# Shaping a minibinder for ComK

The target is competence protein ComK from Sporosarcina, possibly just one domain of it: MTKKGELPINNELTTRYIITEKTFVLAPENAGNKIFTRVIEREKTLIVPKKPLHIVSRSCAEYGSDYETTLKASKVLFGNNRQKSPILLANSYGLPYIFLPTLSPQSDQNVWIAYHAIDLFSTDGLGTSVYFDNGQKFKTEISAPTLYRQFALARMIEKDFLKKREMANRSFFFFPANERPNNFPSL

The starting binder has 66 residues: MTREEIIEKIIKLNEKMNQYVGAFTDPEFFREYLENFDLEELEEILEDFVEHADKVEKEFKKRKKK

Here is the predicted structure of the unmutated complex.
């Protein structure tokens, strides 16, 4: 059987996928003339008949975000036009999913890797092997210097998110409902 | 170090990493972003950037020697 125009059904084929905390990798998978996504999760692998960037965009929308605005802000913050900047998918005060691109997000060869899942990575020839917290390994063609830079940026973005969430939690606790005990709590 | 000195050092380390990997960051936008952190947070970011910039440099030079 050739790979062109056919996909094995024995991998869990899903027509819609939303990124969760279990999502480790979104990697491009050739399917004839189309590009699908091999989604590597903590316990399973899925094939989604959409490009990796489509999954990212849909996940942003699902979590109340606007991918295009987030992408533009990330490009300005961390680089212009050719940028491999980390992106916070769930920055609308919900879920702190930070994904690292291996190339430009616009590249059909770009791979998205979950920052939170990475245990370590090491040089592997001219590329890099990424090891996840469950012992899984993912070989990339991207250099270790590039991944170290991406990791530093991701940690900074995570710190920013956690700071903002902490500040929001403090504001919530300083408007207690018990100041209005009868009919309605303070907003 | 003063808060401003820490911010400038983080910017320079980011530029150093960018040079090794062919990336670019707008330094004025990056400075504006960093201004939102307090001193303790900036010290933590600086420590992390020092560590990772060192790793970027060492790994880059190791690849060039091969």
């Amino acid at each position: 059987m050739t790979k062109k125009g056919e996909l094995p059904i024995n991998n869990e084929l899903t027509t819609r996928y939303i990124i969760t905390e279990k999502t480790f990798v979104l990697a491009p998978e050739n399917a004839g003339n189309k590009i699908f996504t091999r989604v590597i999760e903590r316990e399973k692998t899925l094939i989604v008949p959409k490009k990796p960037l489509h999954i990212v965009s849909r996940s942003c929308a699902e979590y109340g975000s606007d991918y295009e605005t987030t992408l533009k802000a990330s490009k300005v913050l961390f680089g212009n036009n050719r940028q491999k900047s980390p992106i916070l998918l769930a920055n609308s005060y919900g879920l702190p999913y930070i994904f690292l691109p291996t190339l430009s997000p616009q590249s059909d060869q770009n791979v998205w890797i979950a920052y939170h899942a990475i245990d370590l990575f090491s040089t592997d020839g001219l590329g890099t092997s990424v090891y996840f917290d469950n012992g899984q390994k993912f070989k990339t063609e991207i250099s270790a210097p590039t991944l170290y830079r991406q990791f530093a940026l991701a940690r900074m973005i995570e710190k920013d998110f956690l700071k903002k969430r902490e500040m929001a939690n403090r504001s919530f606790f300083f408007f207690p409902a018990n100041e209005r005990p009868n009919n309605f709590p303070s907003l | 170090m003063t808060r401003e000195e820490i911010i400038e050092k983080i910017i320079k380390l980011n530029e150093k990493m960018n040079q090794y990997v062919g990336a670019f960051t707008d330094p004025e936008f990056f400075r504006e972003y960093l201004e939102n952190f307090d001193l303790e947070e900036l010290e933590e970011i600086l420590e992390d950037f020092v560590e990772h910039a060192d790793k970027v440099e060492k790994e880059f030079k190791k690849r060039k020697k091969k």

The site centres on a ComK helix running from Ala144 to Lys163, with a second patch from Lys75 to Lys84 and a strand around Thr123. The binder meets it with three helices and their connecting loops. All structures and outcomes here are computed, and none is measured. Each design is built on the running best, initially the starting binder, and every substitution is in the binder.

## Design 1

I'm curious: are Thr25 to Ile, Phe29 to Ala and Val56 to Ala predicted to hold ComK more firmly than the running best does?

No, far less firmly. Thr25 originally hydrogen-bonds to the backbone of ComK's Phe78, Phe29 lies against its Val76 and Leu77, and Val56 touches its main helix. The variant has no reliable pose, so any blame on lost nonpolar bulk is conjecture.

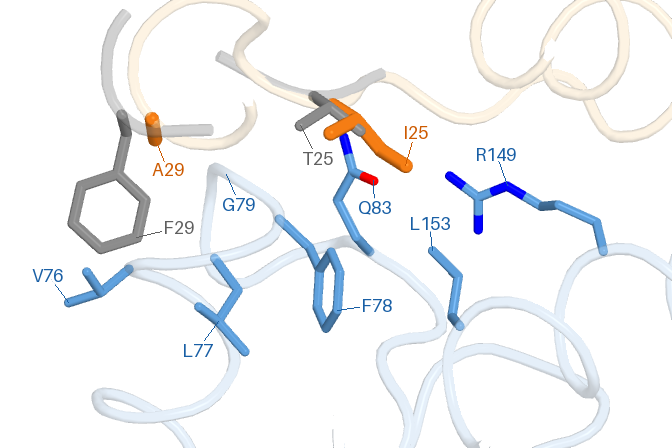
Thr25 to Ile and Phe29 to Ala near ComK's Val76, Leu77 and Phe78, with old side chains gray, new ones orange and target residues blue. The close-ups each come from a single predicted structure, whose polar contacts are dashed; only those that persist from model to model count as bonds in the text.

## Design 2

Is the variant with Asp26 to Asn and Asn36 to Asp expected to bind more tightly?

No, far less tightly. Asp26 only grazes ComK's Val76, while the backbone of Asn36 hydrogen-bonds to its Lys163. No dependable complex emerges, and the old contacts do not explain why.

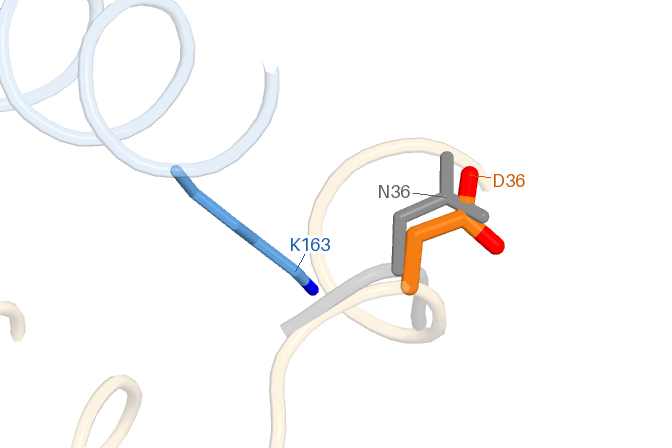
Asn36 to Asp beside ComK's Lys163, with the variant overlaid on the earlier pose.

## Design 3

Do Ala23 to Glu and Phe30 to Met make the binder less effective in the prediction?

Yes, less effective. Glu23 forms a salt bridge with ComK's Lys84, which alanine cannot do. Met30, however, keeps only target Met156, whereas the phenylalanine ring also reaches Leu77. That loss, together with loosened contacts along binder helix 3, may outweigh the new charge pair.

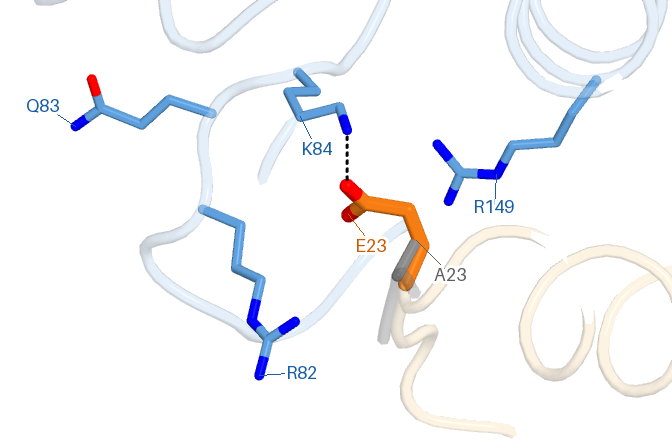
Ala23 to Glu near ComK's Arg82, Lys84 and Arg149.

## Design 4

What is the predicted effect on binding of Arg3 to Lys, Ala23 to Gly and Arg63 to Leu?

Decline, and a steep one. Arg3 has no lasting contact, Ala23 brushes the target, and Arg63 rests on ComK's Pro145. Glycine might loosen the binder's loop, but the variant's placement is too uncertain to support an explanation.

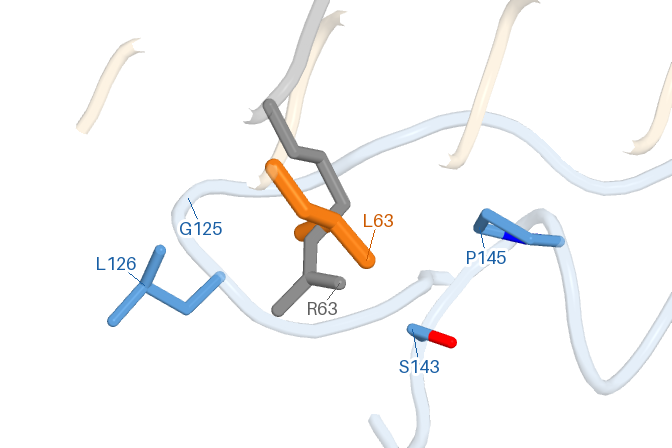
Arg63 to Leu near ComK's Ser143 and Pro145, with the variant overlaid on the earlier pose.

## Design 5

If the binder carried Ala23 to Glu and Lys55 to Leu, would modelled binding get stronger?

No, it would weaken greatly. Lys55 lies against ComK's Tyr148, and branched leucine may be a poor stand-in for its long, flexible chain. Without a trustworthy pose, neither substitution can be singled out.

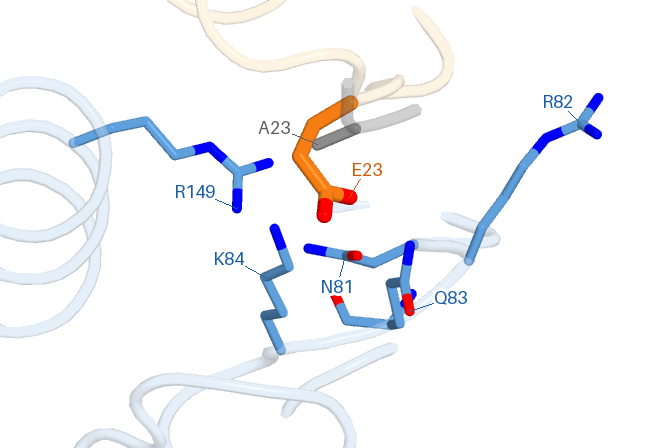
Ala23 to Glu near ComK's Arg82, Gln83 and Lys84.

## Design 6

I'd welcome your view: do Ala23 to Glu, His52 to Ile and Val56 to Ala give a firmer predicted hold?

Yes, firmer, and this becomes the running best. Glu23 forms salt bridges with ComK's Arg82 and Lys84. In helix 3, Ile52 keeps histidine's contacts with target Tyr148 and Ala152 and adds Phe151, while the smaller Ala56 retains only Tyr148. An acid facing the basic loop and a nonpolar residue facing the aromatics both make chemical sense, but the gain belongs to the set.

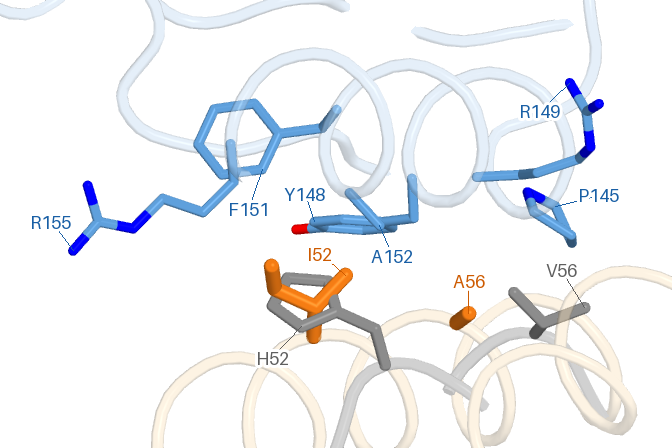
His52 to Ile and Val56 to Ala against ComK's Tyr148, Phe151 and Ala152.

## Design 7

Does the variant with Asn18 to Asp and Phe30 to Leu bind more tightly in the model?

No, less tightly. Asp18 turns a hydrogen bond with ComK's Arg149 into salt bridges with Arg82 and Arg149. Leu30 loses phenylalanine's light touch on target Leu77, and the binder's Phe37 and Ile45 come away from Met156. The ring at position 30 may help organise this nonpolar cluster.

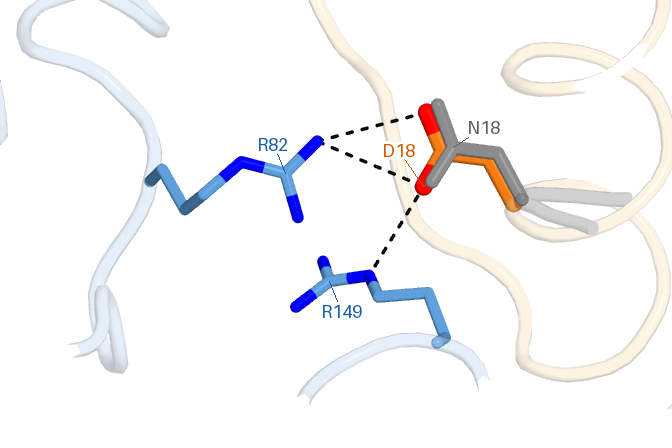
Asn18 to Asp with ComK's Arg82 and Arg149.

## Design 8

Are Glu23 to Gln and Tyr33 to Arg predicted to render the binder less effective?

No, it is about equally effective, and the running best stands. Neutral Gln23 gives up the salt bridges to ComK's Arg82 and Lys84. Arg33, in helix 2, keeps target Leu77 but loses tyrosine's contacts with Met156 and Asp160. The contacts do not explain why this costs so little.

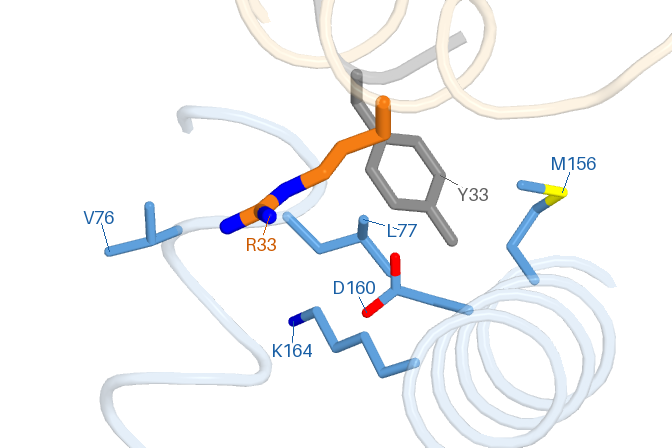
Tyr33 to Arg near ComK's Leu77, Met156 and Asp160.

## Design 9

What verdict describes the computed effect on binding of Val21 to Ala and Thr25 to Ile?

Improvement, and both are carried forward. Ala21, in helix 1, keeps ComK's Thr146 and trades Pro145 for Arg149. Ile25 gives up threonine's hydrogen bond to target Arg82 and only skims Phe78, Asn81 and Arg149. A smaller residue at 21 may let the helix settle closer, though the pair is not separated.

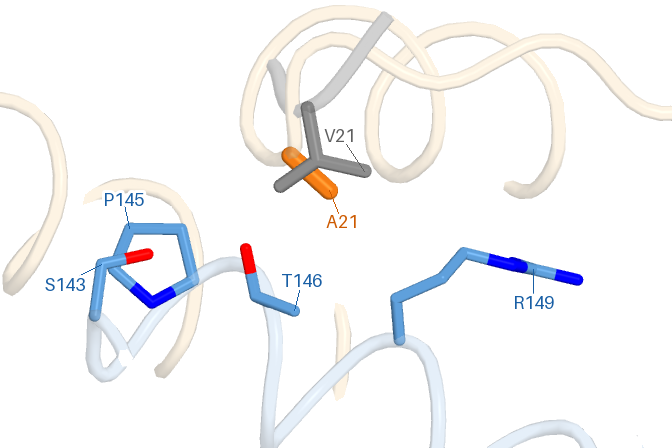
Val21 to Ala near ComK's Pro145, Thr146 and Arg149.

## Design 10

With Phe37 to Val and Asp48 to Asn, would predicted binding strengthen?

No, it would weaken sharply. Phe37, in the loop before helix 3, packs against ComK's Met156 and Lys163, and the shorter valine holds neither. Asn48 still touches target Arg155 but forfeits the salt bridges to Arg155 and Lys159. Either loss could matter.

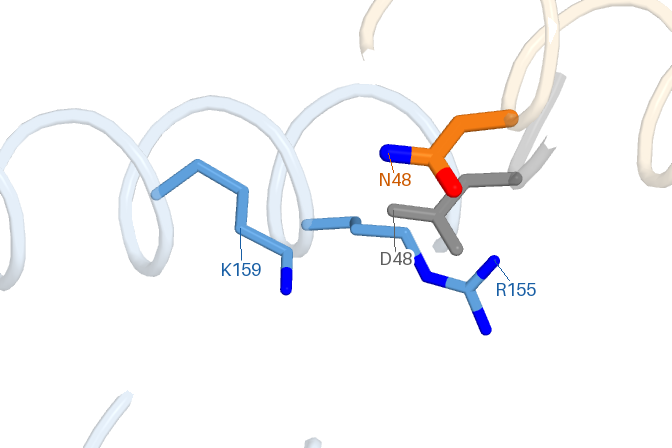
Asp48 to Asn beside ComK's Arg155 and Lys159.

## Design 11

I wonder, would Glu59 to His and Arg63 to Lys be expected to grip ComK more firmly?

No, less firmly. His59 keeps most of glutamate's contacts but loses the hydrogen bond to the backbone of ComK's Thr123. Lys63 merely grazes target Ser143, whereas arginine also packs against Pro145 and bonds to the Leu126 backbone. The end of helix 3 probably loses some anchoring.

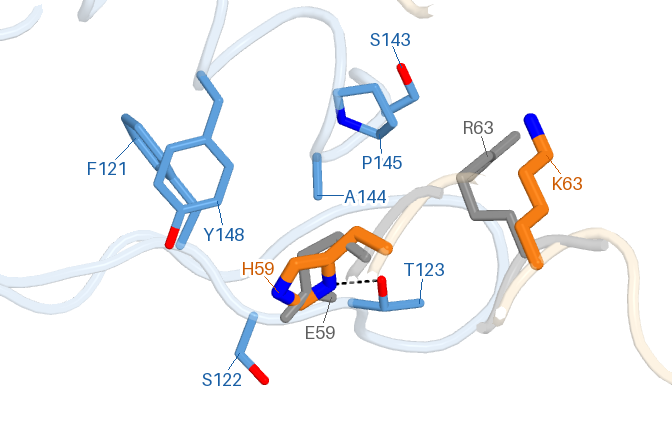
Glu59 to His and Arg63 to Lys near ComK's Thr123, Ser143 and Pro145.

## Design 12

Is the variant with Asp48 to Ser and Phe60 to Arg computed to bind more tightly?

No, about as tightly, so it is not kept. Ser48 replaces the salt bridges to ComK's Arg155 and Lys159 with a hydrogen bond to Arg155. Arg60 rests on target Pro145, as phenylalanine does. Charge at 48 seems dispensable here, which casts suspicion on the Phe37 substitution in design 10.

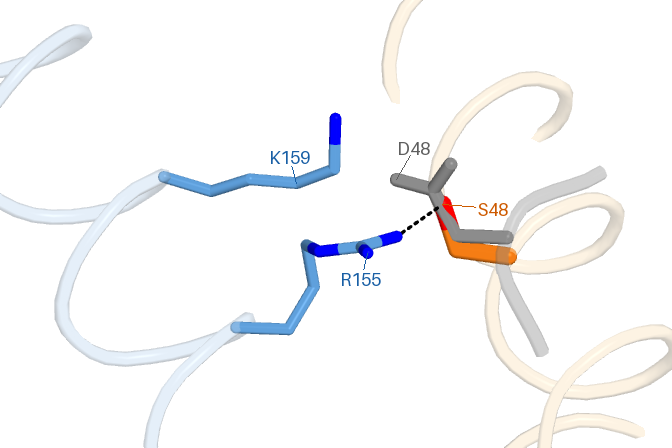
Asp48 to Ser beside ComK's Arg155 and Lys159.

## Design 13

Do Asn18 to Asp and Asn36 to Gln leave the modelled binder less effective?

No, more effective, making this the running best. Asp18 again pairs with ComK's Arg82 and Arg149, and Gln36 packs against its Lys163 in place of a backbone hydrogen bond. The same salt bridges appear in design 7, so the accompanying substitution or the changed background probably makes the difference.

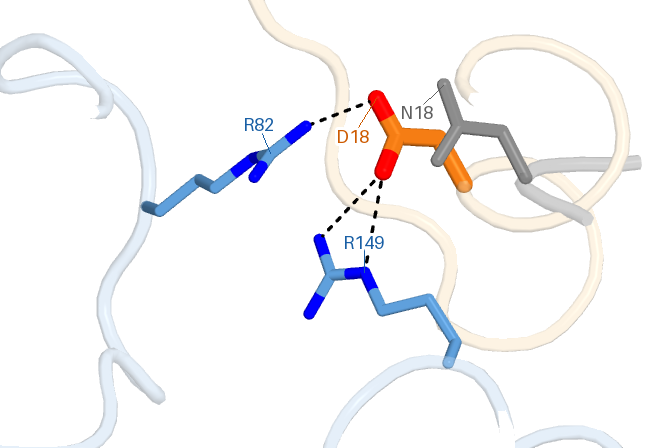
Asn18 to Asp with ComK's Arg82 and Arg149.

## Design 14

What is predicted for binding with Tyr20 to Phe, Glu23 to Asp and Phe29 to Ala?

Decline. Phe20 loses a backbone hydrogen bond to ComK's Thr146 and barely reaches Pro145. Asp23 pairs with target Arg82 but lacks glutamate's links to Gln83, Lys84 and Arg149. Ala29 only brushes the patch around target Phe78 that the ring covers. Shorter reach plausibly hurts at all three positions.

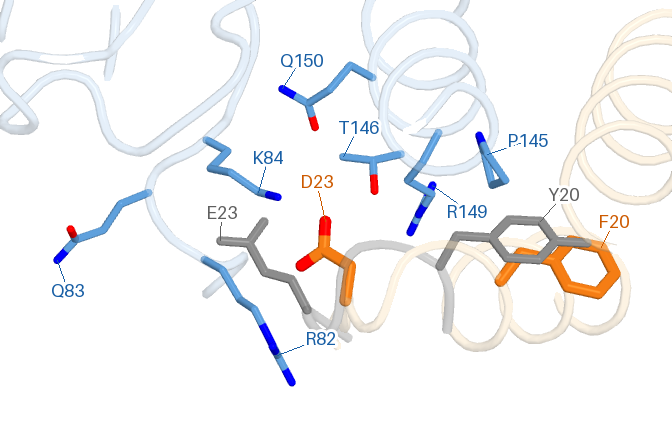
Glu23 to Asp and Tyr20 to Phe near ComK's Arg82, Lys84, Pro145 and Arg149.

## Design 15

If the binder had Glu44 to Lys and Ala56 to His, would binding be expected to strengthen?

No, it would weaken greatly. Lys44 loses the salt bridge to ComK's Lys159 and brings a like charge to that area. His56 adds target Pro145 to its Tyr148 contact, but may crowd the space. Charge repulsion is a plausible cause, though it is not isolated.

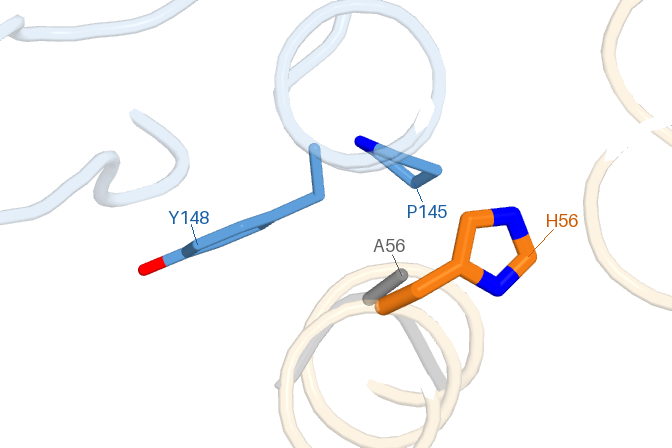
Ala56 to His against ComK's Pro145 and Tyr148.

## What ComK wants from a binder

The overall best is design 13, with a confidently modelled interface and far better predicted binding than the start: MTREEIIEKIIKLNEKMDQYAGEFIDPEFFREYLEQFDLEELEEILEDFVEIADKAEKEFKKRKKK

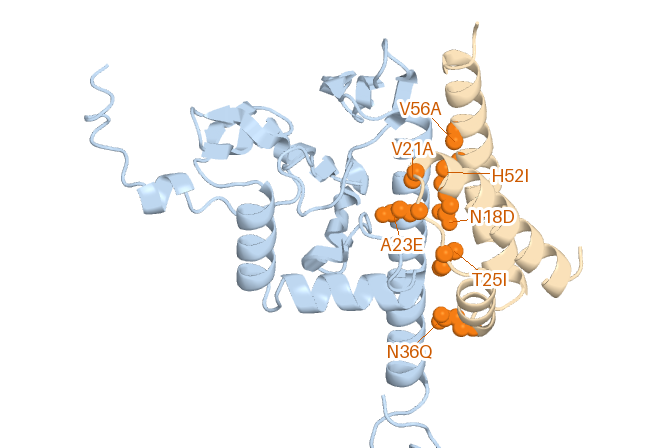
The final complex, with ComK pale blue, the binder pale orange and side chains that differ from the start as orange spheres.

The predictions favor acids facing ComK's basic residues: binder Asp18 and Glu23 at Arg82 and Arg149, and Glu44 at Lys159. They favor nonpolar cover too, with binder Phe29 on the Val76 and Phe78 patch, Phe37, Ile45 and Phe49 on Met156, and Ile52 on Tyr148, Phe151 and Ala152. Small alanines suit binder positions 21 and 56, while Glu59 and Arg63 secure the end of helix 3 near target Thr123 and Pro145. Binder positions 33, 48 and 60 appear more tolerant.

The predictions argue against replacing the binder's rings at 29, 30 and 37, reversing the charge at 44, or swapping Lys55 or Arg63. Because substitutions always come in groups, each of these preferences remains an inference.